The target is a plasmid stabilization system protein from Bacteroidia.

Target sequence: MEDYKISWTSRAVKDLRKIYNFYTEQIGEDKAFEIIQSLVNQVDILSDSKFVEIGAVDEQFSHLKRTYKKLIEHNIKITYRTSDNSNTVYINRVFDTRQNPNKNK

Starting nanobody, numbered sequentially from its first residue: EVQLVESGGGQVETGGSLRLSCQASGSLSSINSMAWFRQRPGKEREFVATIFITLDFTTYGSSVKGRFTISRDNAKSTVYLQMNSLKPEDTAVYYCYANSGGHESWGQGTQVTVSS

Every structure described here, and every gain, loss or tie, is a computed estimate rather than a measurement.

## Position 100 in CDR3

What does S100D do, putting a negative charge where the nanobody's serine has no lasting contact with the target?

The mutant ranks about level with the starting design, which remains the current lead. D100 finds no partner either, and elsewhere the binder's N32 loses its contact with target V40. The added charge probably counts for little because it has nothing on the target to pair with.

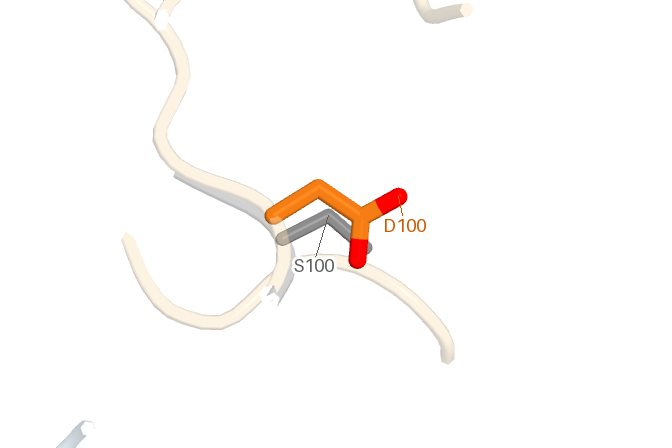
Close-up of S100D with no target residue near enough to be drawn; in the close-ups, the old side chain is gray, the new one orange and target residues blue. Throughout, dashed lines are the polar contacts of just the one model drawn; a bond that most other predictions lack is treated as absent in the text.

## Position 55 in CDR2

The binder's L55 rests against W8, on a strand of the target. How does L55I, which moves the side chain's branch closer to the backbone, compare?

The modelled interaction is essentially unchanged, and the substitution is not kept. I55 lies against W8 as leucine did, while binder N32 comes away from target V40. The two isomers offer a similar amount of nonpolar surface, and the tryptophan appears to accept either.

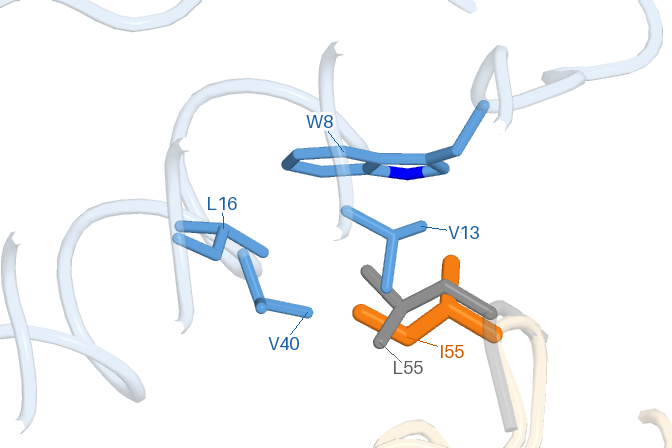
Close-up of L55I with target residues W8, V13, L16 and V40.

## Position 54 in CDR2

Next door, T54 only grazes the target's W8. What happens when T54I replaces its hydroxyl with a larger, nonpolar group?

The prediction cannot separate the mutant from the current lead, which stays in place. I54 brushes target I6 as well as W8 without settling against either, and binder N32 loses its hydrogen bond to target D44. Such glancing contact probably buries too little surface to matter.

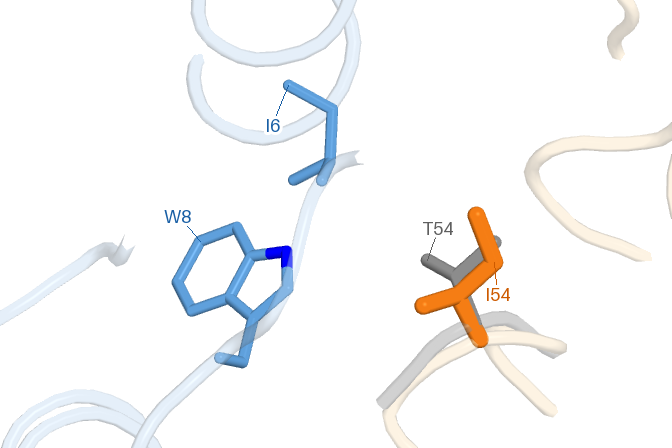
Close-up of T54I with target residues I6 and W8.

## Position 57 in CDR2

The ring of the binder's F57 lies against L16 and R17 on a target helix. What is the effect of F57G, which removes the side chain altogether?

It is predicted to destabilize the complex severely and is discarded. The mutant cannot be placed on the target with any confidence, so its contacts cannot be described. The likely cause is the loss of nonpolar cover for L16 and the hydrocarbon stem of R17. Glycine may also leave CDR2 too flexible to hold its shape.

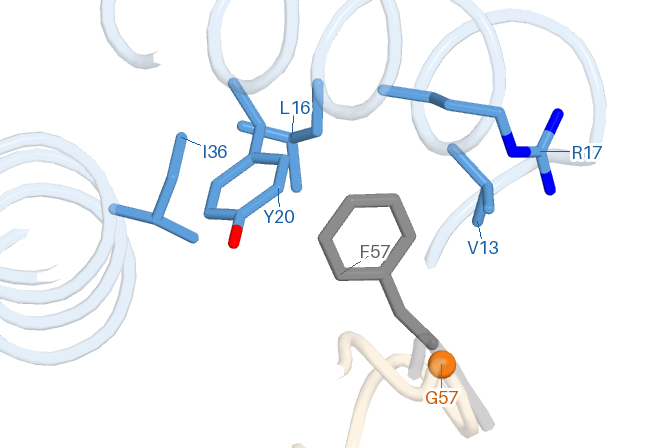
Close-up of F57G with target residues V13, L16, R17, Y20 and I36.

## Position 32 in CDR1

The binder's N32 touches target V40 and forms a hydrogen bond with target D44. How does the complex respond to the long, positively charged side chain of N32R?

The modelled interface neither improves nor deteriorates, so asparagine stays. R32 lies against D44 and forms a salt bridge with it, but no longer touches V40. This looks like an even trade. Charged groups pay to shed their water, so a salt bridge need not be worth more than the contacts it replaces.

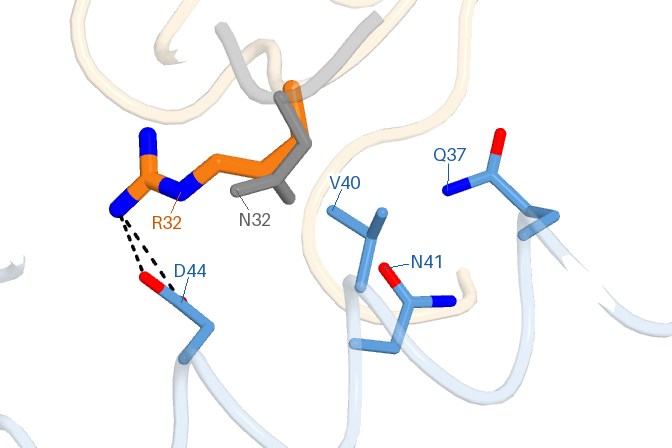
Close-up of N32R with target residues Q37, V40, N41 and D44.

## Position 99 in CDR3

N99 of the binder sits against Q37, a polar residue on a target helix. What comes of N99L, which swaps the amide for a hydrocarbon of similar size?

The mutant ranks far lower than the current lead and is dropped. L99 touches both Q37 and N41, and the interface shifts around it. Binder Y97 leaves target F33 and forms a hydrogen bond with Q37, binder F47 loses its backbone hydrogen bond to target D30, and binder F57 picks up target Y20.

Leucine cannot form hydrogen bonds through its side chain, so it plausibly covers the amides of Q37 and N41 without replacing the water it displaces. The contacts lost at F33 and D30 may add to the cost.

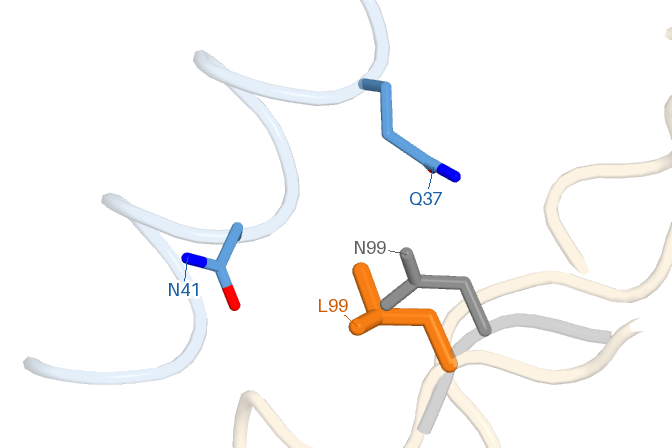
Close-up of N99L with target residues Q37 and N41.

## Leucine at position 57

What if the binder's F57, which contacts target L16 and R17, is exchanged for a smaller, aliphatic side chain in F57L?

The modelled interaction gets stronger, and this mutant becomes the current lead. L57 retains the contacts with L16 and R17 and adds V13, one turn away along the same helix. Taken with the glycine result, this suggests that the site needs a substantial nonpolar side chain, and that a branched one fits among these residues better than a flat ring does.

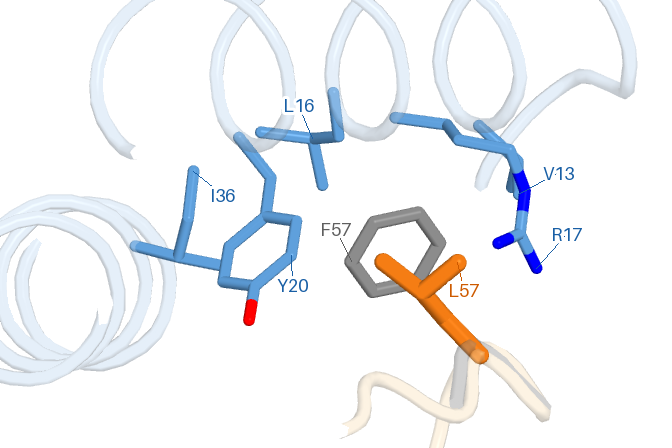
Close-up of F57L with target residues V13, L16, R17, Y20 and I36.

## Position 58 in CDR2

In the current lead, which now carries F57L, binder T58 makes a backbone hydrogen bond to target R17. How does T58E fare, with its negative charge near that arginine?

It comes out even in the prediction and is not carried forward. E58 has no persistent contact with the target, so the hydrogen bond is gone and no salt bridge replaces it. Meanwhile, binder L55 gains a contact with target V13. Opposite charges in the same neighborhood do not necessarily pair, and this glutamate may simply face the solvent.

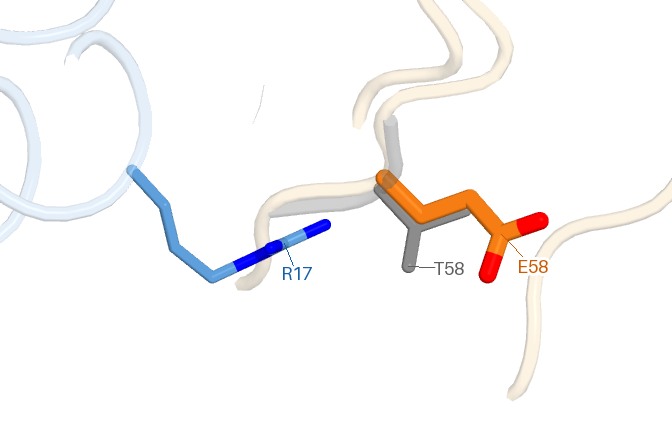
Close-up of T58E with target residue R17.

## Proline at position 55

In the F57L background, the binder's L55 touches target W8 and L16. What does L55P do by closing the side chain into a ring with the backbone?

The substitution is predicted to stabilize the complex, making L55P+F57L the current lead. P55 holds on to W8 and L16 and also reaches V40. Elsewhere, binder T54 settles against target I6 and binder F47 against target Y20, although binder F52 loses target F33.

Isoleucine made no difference here, albeit in the starting design, so nonpolar character alone is unlikely to explain the gain. Proline is compact and restricts the backbone, which may hold CDR2 in a shape that suits this hydrophobic patch.

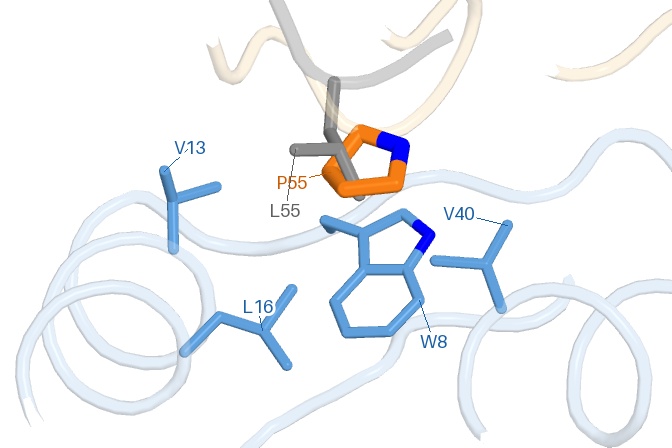
Close-up of L55P with target residues W8, V13, L16 and V40.

## Alanine at position 54

The binder's T54 now rests against target I6. What follows when T54A trims it to a methyl group?

The ranking hardly moves, and the current lead keeps its threonine. A54 gives up I6 and only skims target W8 and V40, while binder S62 loses its side-chain hydrogen bond to target E29. With both a larger and a smaller residue tolerated, position 54 appears to be a minor contributor at the rim of the patch.

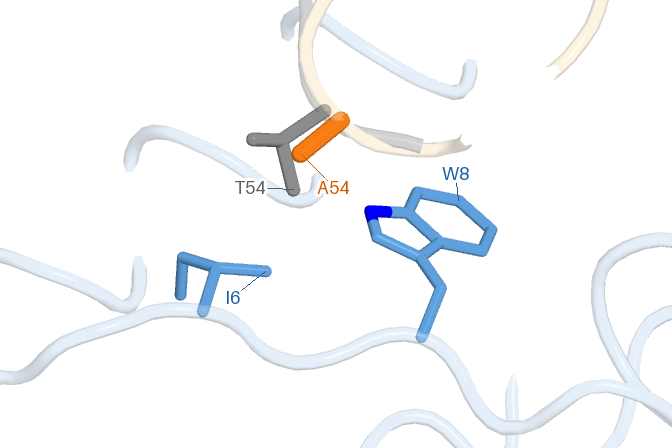
Close-up of T54A with target residues I6 and W8.

## Position 58 with proline in the loop

Binder T58 still has its backbone hydrogen bond to target R17 in L55P+F57L. What does T58E do in this setting?

The modelled interaction is about as strong as before, so the substitution is set aside. This time E58 keeps the backbone hydrogen bond, though again no salt bridge forms. A bond made through the main chain does not require a particular side chain, which may be why threonine and glutamate serve equally well.

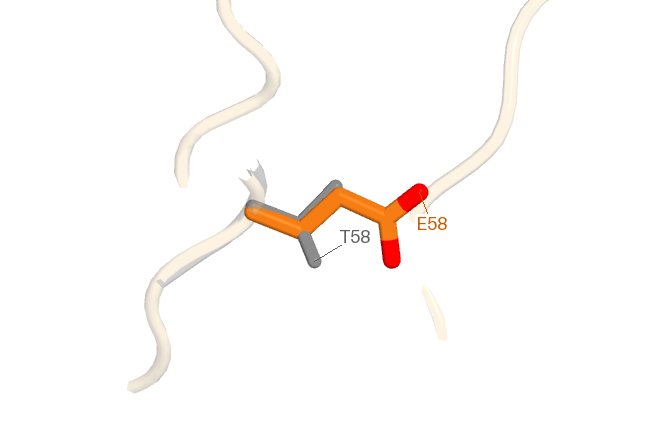
Close-up of T58E, with no target residue near enough to be drawn.

## Position 100 in the double mutant

S100 of the binder still makes no regular contact with the target. How does S100D behave alongside the two CDR2 substitutions?

The predicted effect is neutral, and serine is retained. D100 stays clear of the target, and the other contacts are unchanged. The same result in two backgrounds supports the view that this side chain lies outside the interface.

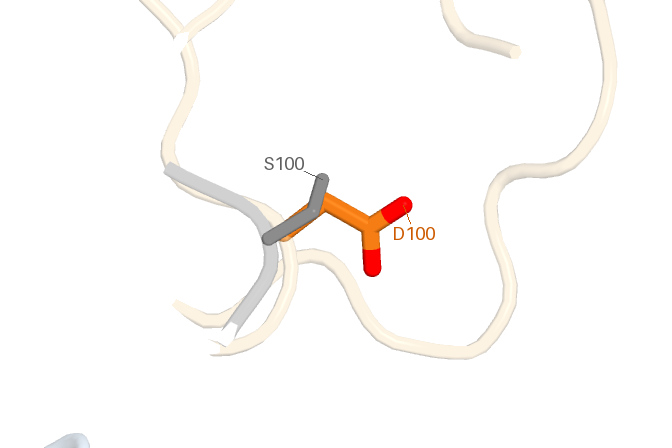
Close-up of S100D, with no target residue close enough to appear.

## Position 31 in CDR1

The binder's I31 has no sustained contact with the target, but it adjoins N32, which does. What is the result of I31L?

The mutant ranks alongside the current lead without replacing it. L31 does not engage the target either. Its neighbor N32, however, loses hydrogen bonds to target Q37 and N41 and its contact with V40. The contacts do not explain why this costs so little, though those of N32 have also come and gone in other neutral mutants.

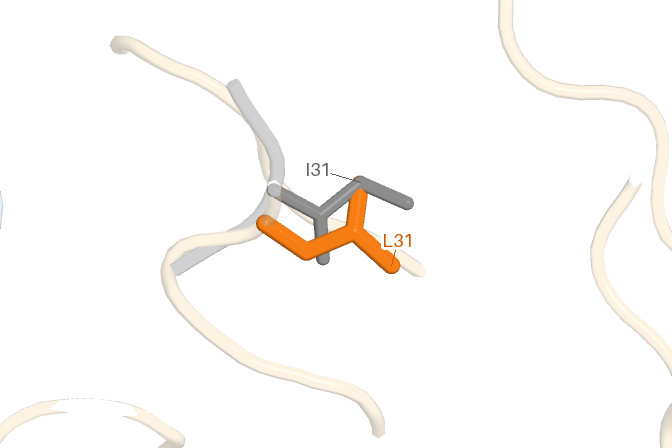
Close-up of I31L, with no target residue near enough to be drawn.

## Position 56 in CDR2

Between the binder's P55 and L57 sits D56, in only faint contact with target V13. What happens when D56G removes its side chain and charge?

The modelled interface holds about steady, and the current lead is unchanged. G56 loses touch with the target, and other contacts are reshuffled. Binder F52 regains target F33 and binder T54 meets target W8, while binder F47 leaves target Y20 and P55 leaves target V40. These shifts may roughly cancel. Glycine is tolerated here but not at 57, probably because the aspartate covers little of the target.

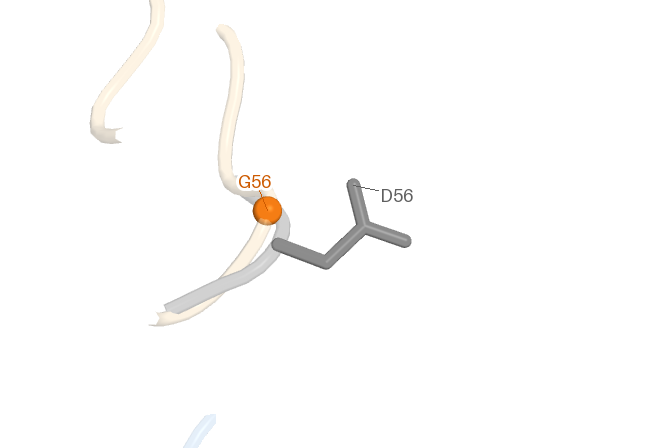
Close-up of D56G, with no target residue close enough to be shown.

## Position 102 in CDR3

The binder's G102 makes only slight contact with target N41. How does adding a branched, nonpolar side chain with G102V affect the complex?

The mutant comes out neither ahead nor behind in the prediction and is not adopted. V102 has no consistent contact with the target, even at N41. The extra bulk seems to be accommodated without burying any useful surface.

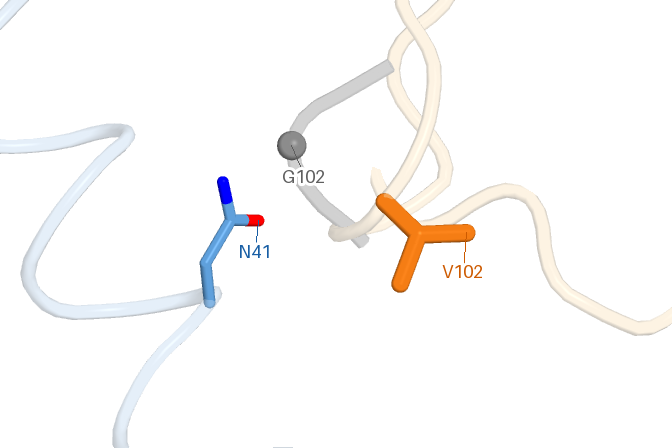
Close-up of G102V with target residue N41.

## Position 103 in CDR3

H103 of the binder forms no lasting contact with the target. What does H103S do in exchanging its ring for a small hydroxyl side chain?

It is predicted to leave the stability of the complex about the same, and histidine stays. S103 is likewise out of contact. Like positions 100 and 102, this part of CDR3 seems to play little direct part in recognition.

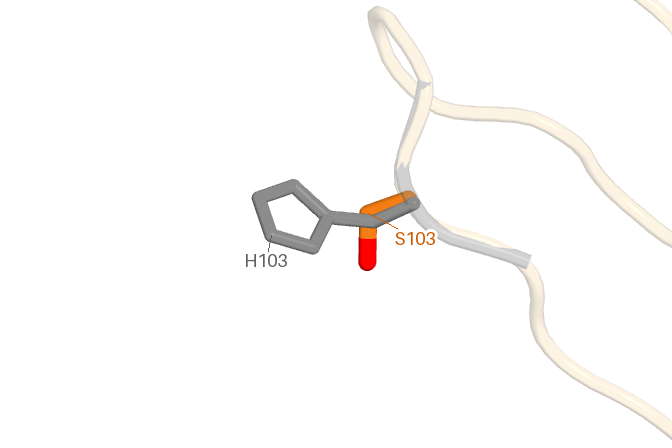
Close-up of H103S, with no target residue near enough to be drawn.

## The resulting design

The best design overall is L55P+F57L. It ranks higher than the starting nanobody, and its interface is predicted with confidence.

Final sequence: EVQLVESGGGQVETGGSLRLSCQASGSLSSINSMAWFRQRPGKEREFVATIFITPDLTTYGSSVKGRFTISRDNAKSTVYLQMNSLKPEDTAVYYCYANSGGHESWGQGTQVTVSS

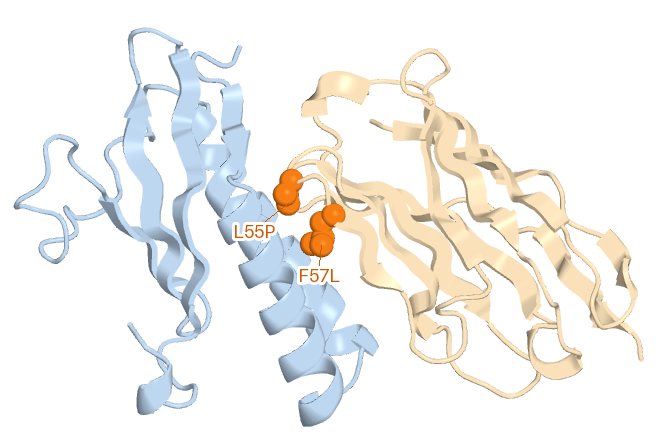
The whole final complex, with the target in pale blue, the binder in pale orange and the side chains that differ from the start as orange spheres.

## What this target wants from a binder

The predictions favor a close, nonpolar fit between CDR2 and the target patch formed by W8, V13, L16, the stem of R17 and V40. Proline does best among the residues tried at binder position 55, and leucine does best at 57.

Beside target Q37 and N41, they favor a polar side chain. In the final model, binder N99 lies against Q37 and forms a hydrogen bond with N41. Binder S33 bonds to Q37, and binder N32 to Q37, N41 and D44, although arginine does about as well at 32.

The rest of the modelled interface rests on positions that were not varied, so their importance is inferred from contacts alone. Binder F37, F47, T50 and Y97 surround target F33, and binder F52 covers target I36, Q37 and V40. Binder F47, T59 and Y60 meet target Y20, while F47 and S62 form hydrogen bonds with target D30 and E29, respectively. These contacts suggest keeping aromatic surface around F33 and hydrogen-bonding partners near the acidic pair.

The predictions weigh most heavily against stripping the side chain from position 57 and against putting a hydrocarbon such as leucine at 99. They show no benefit from adding charge at 32, 58 or 100, or from the substitutions tried at the peripheral positions 31, 54, 56, 102 and 103.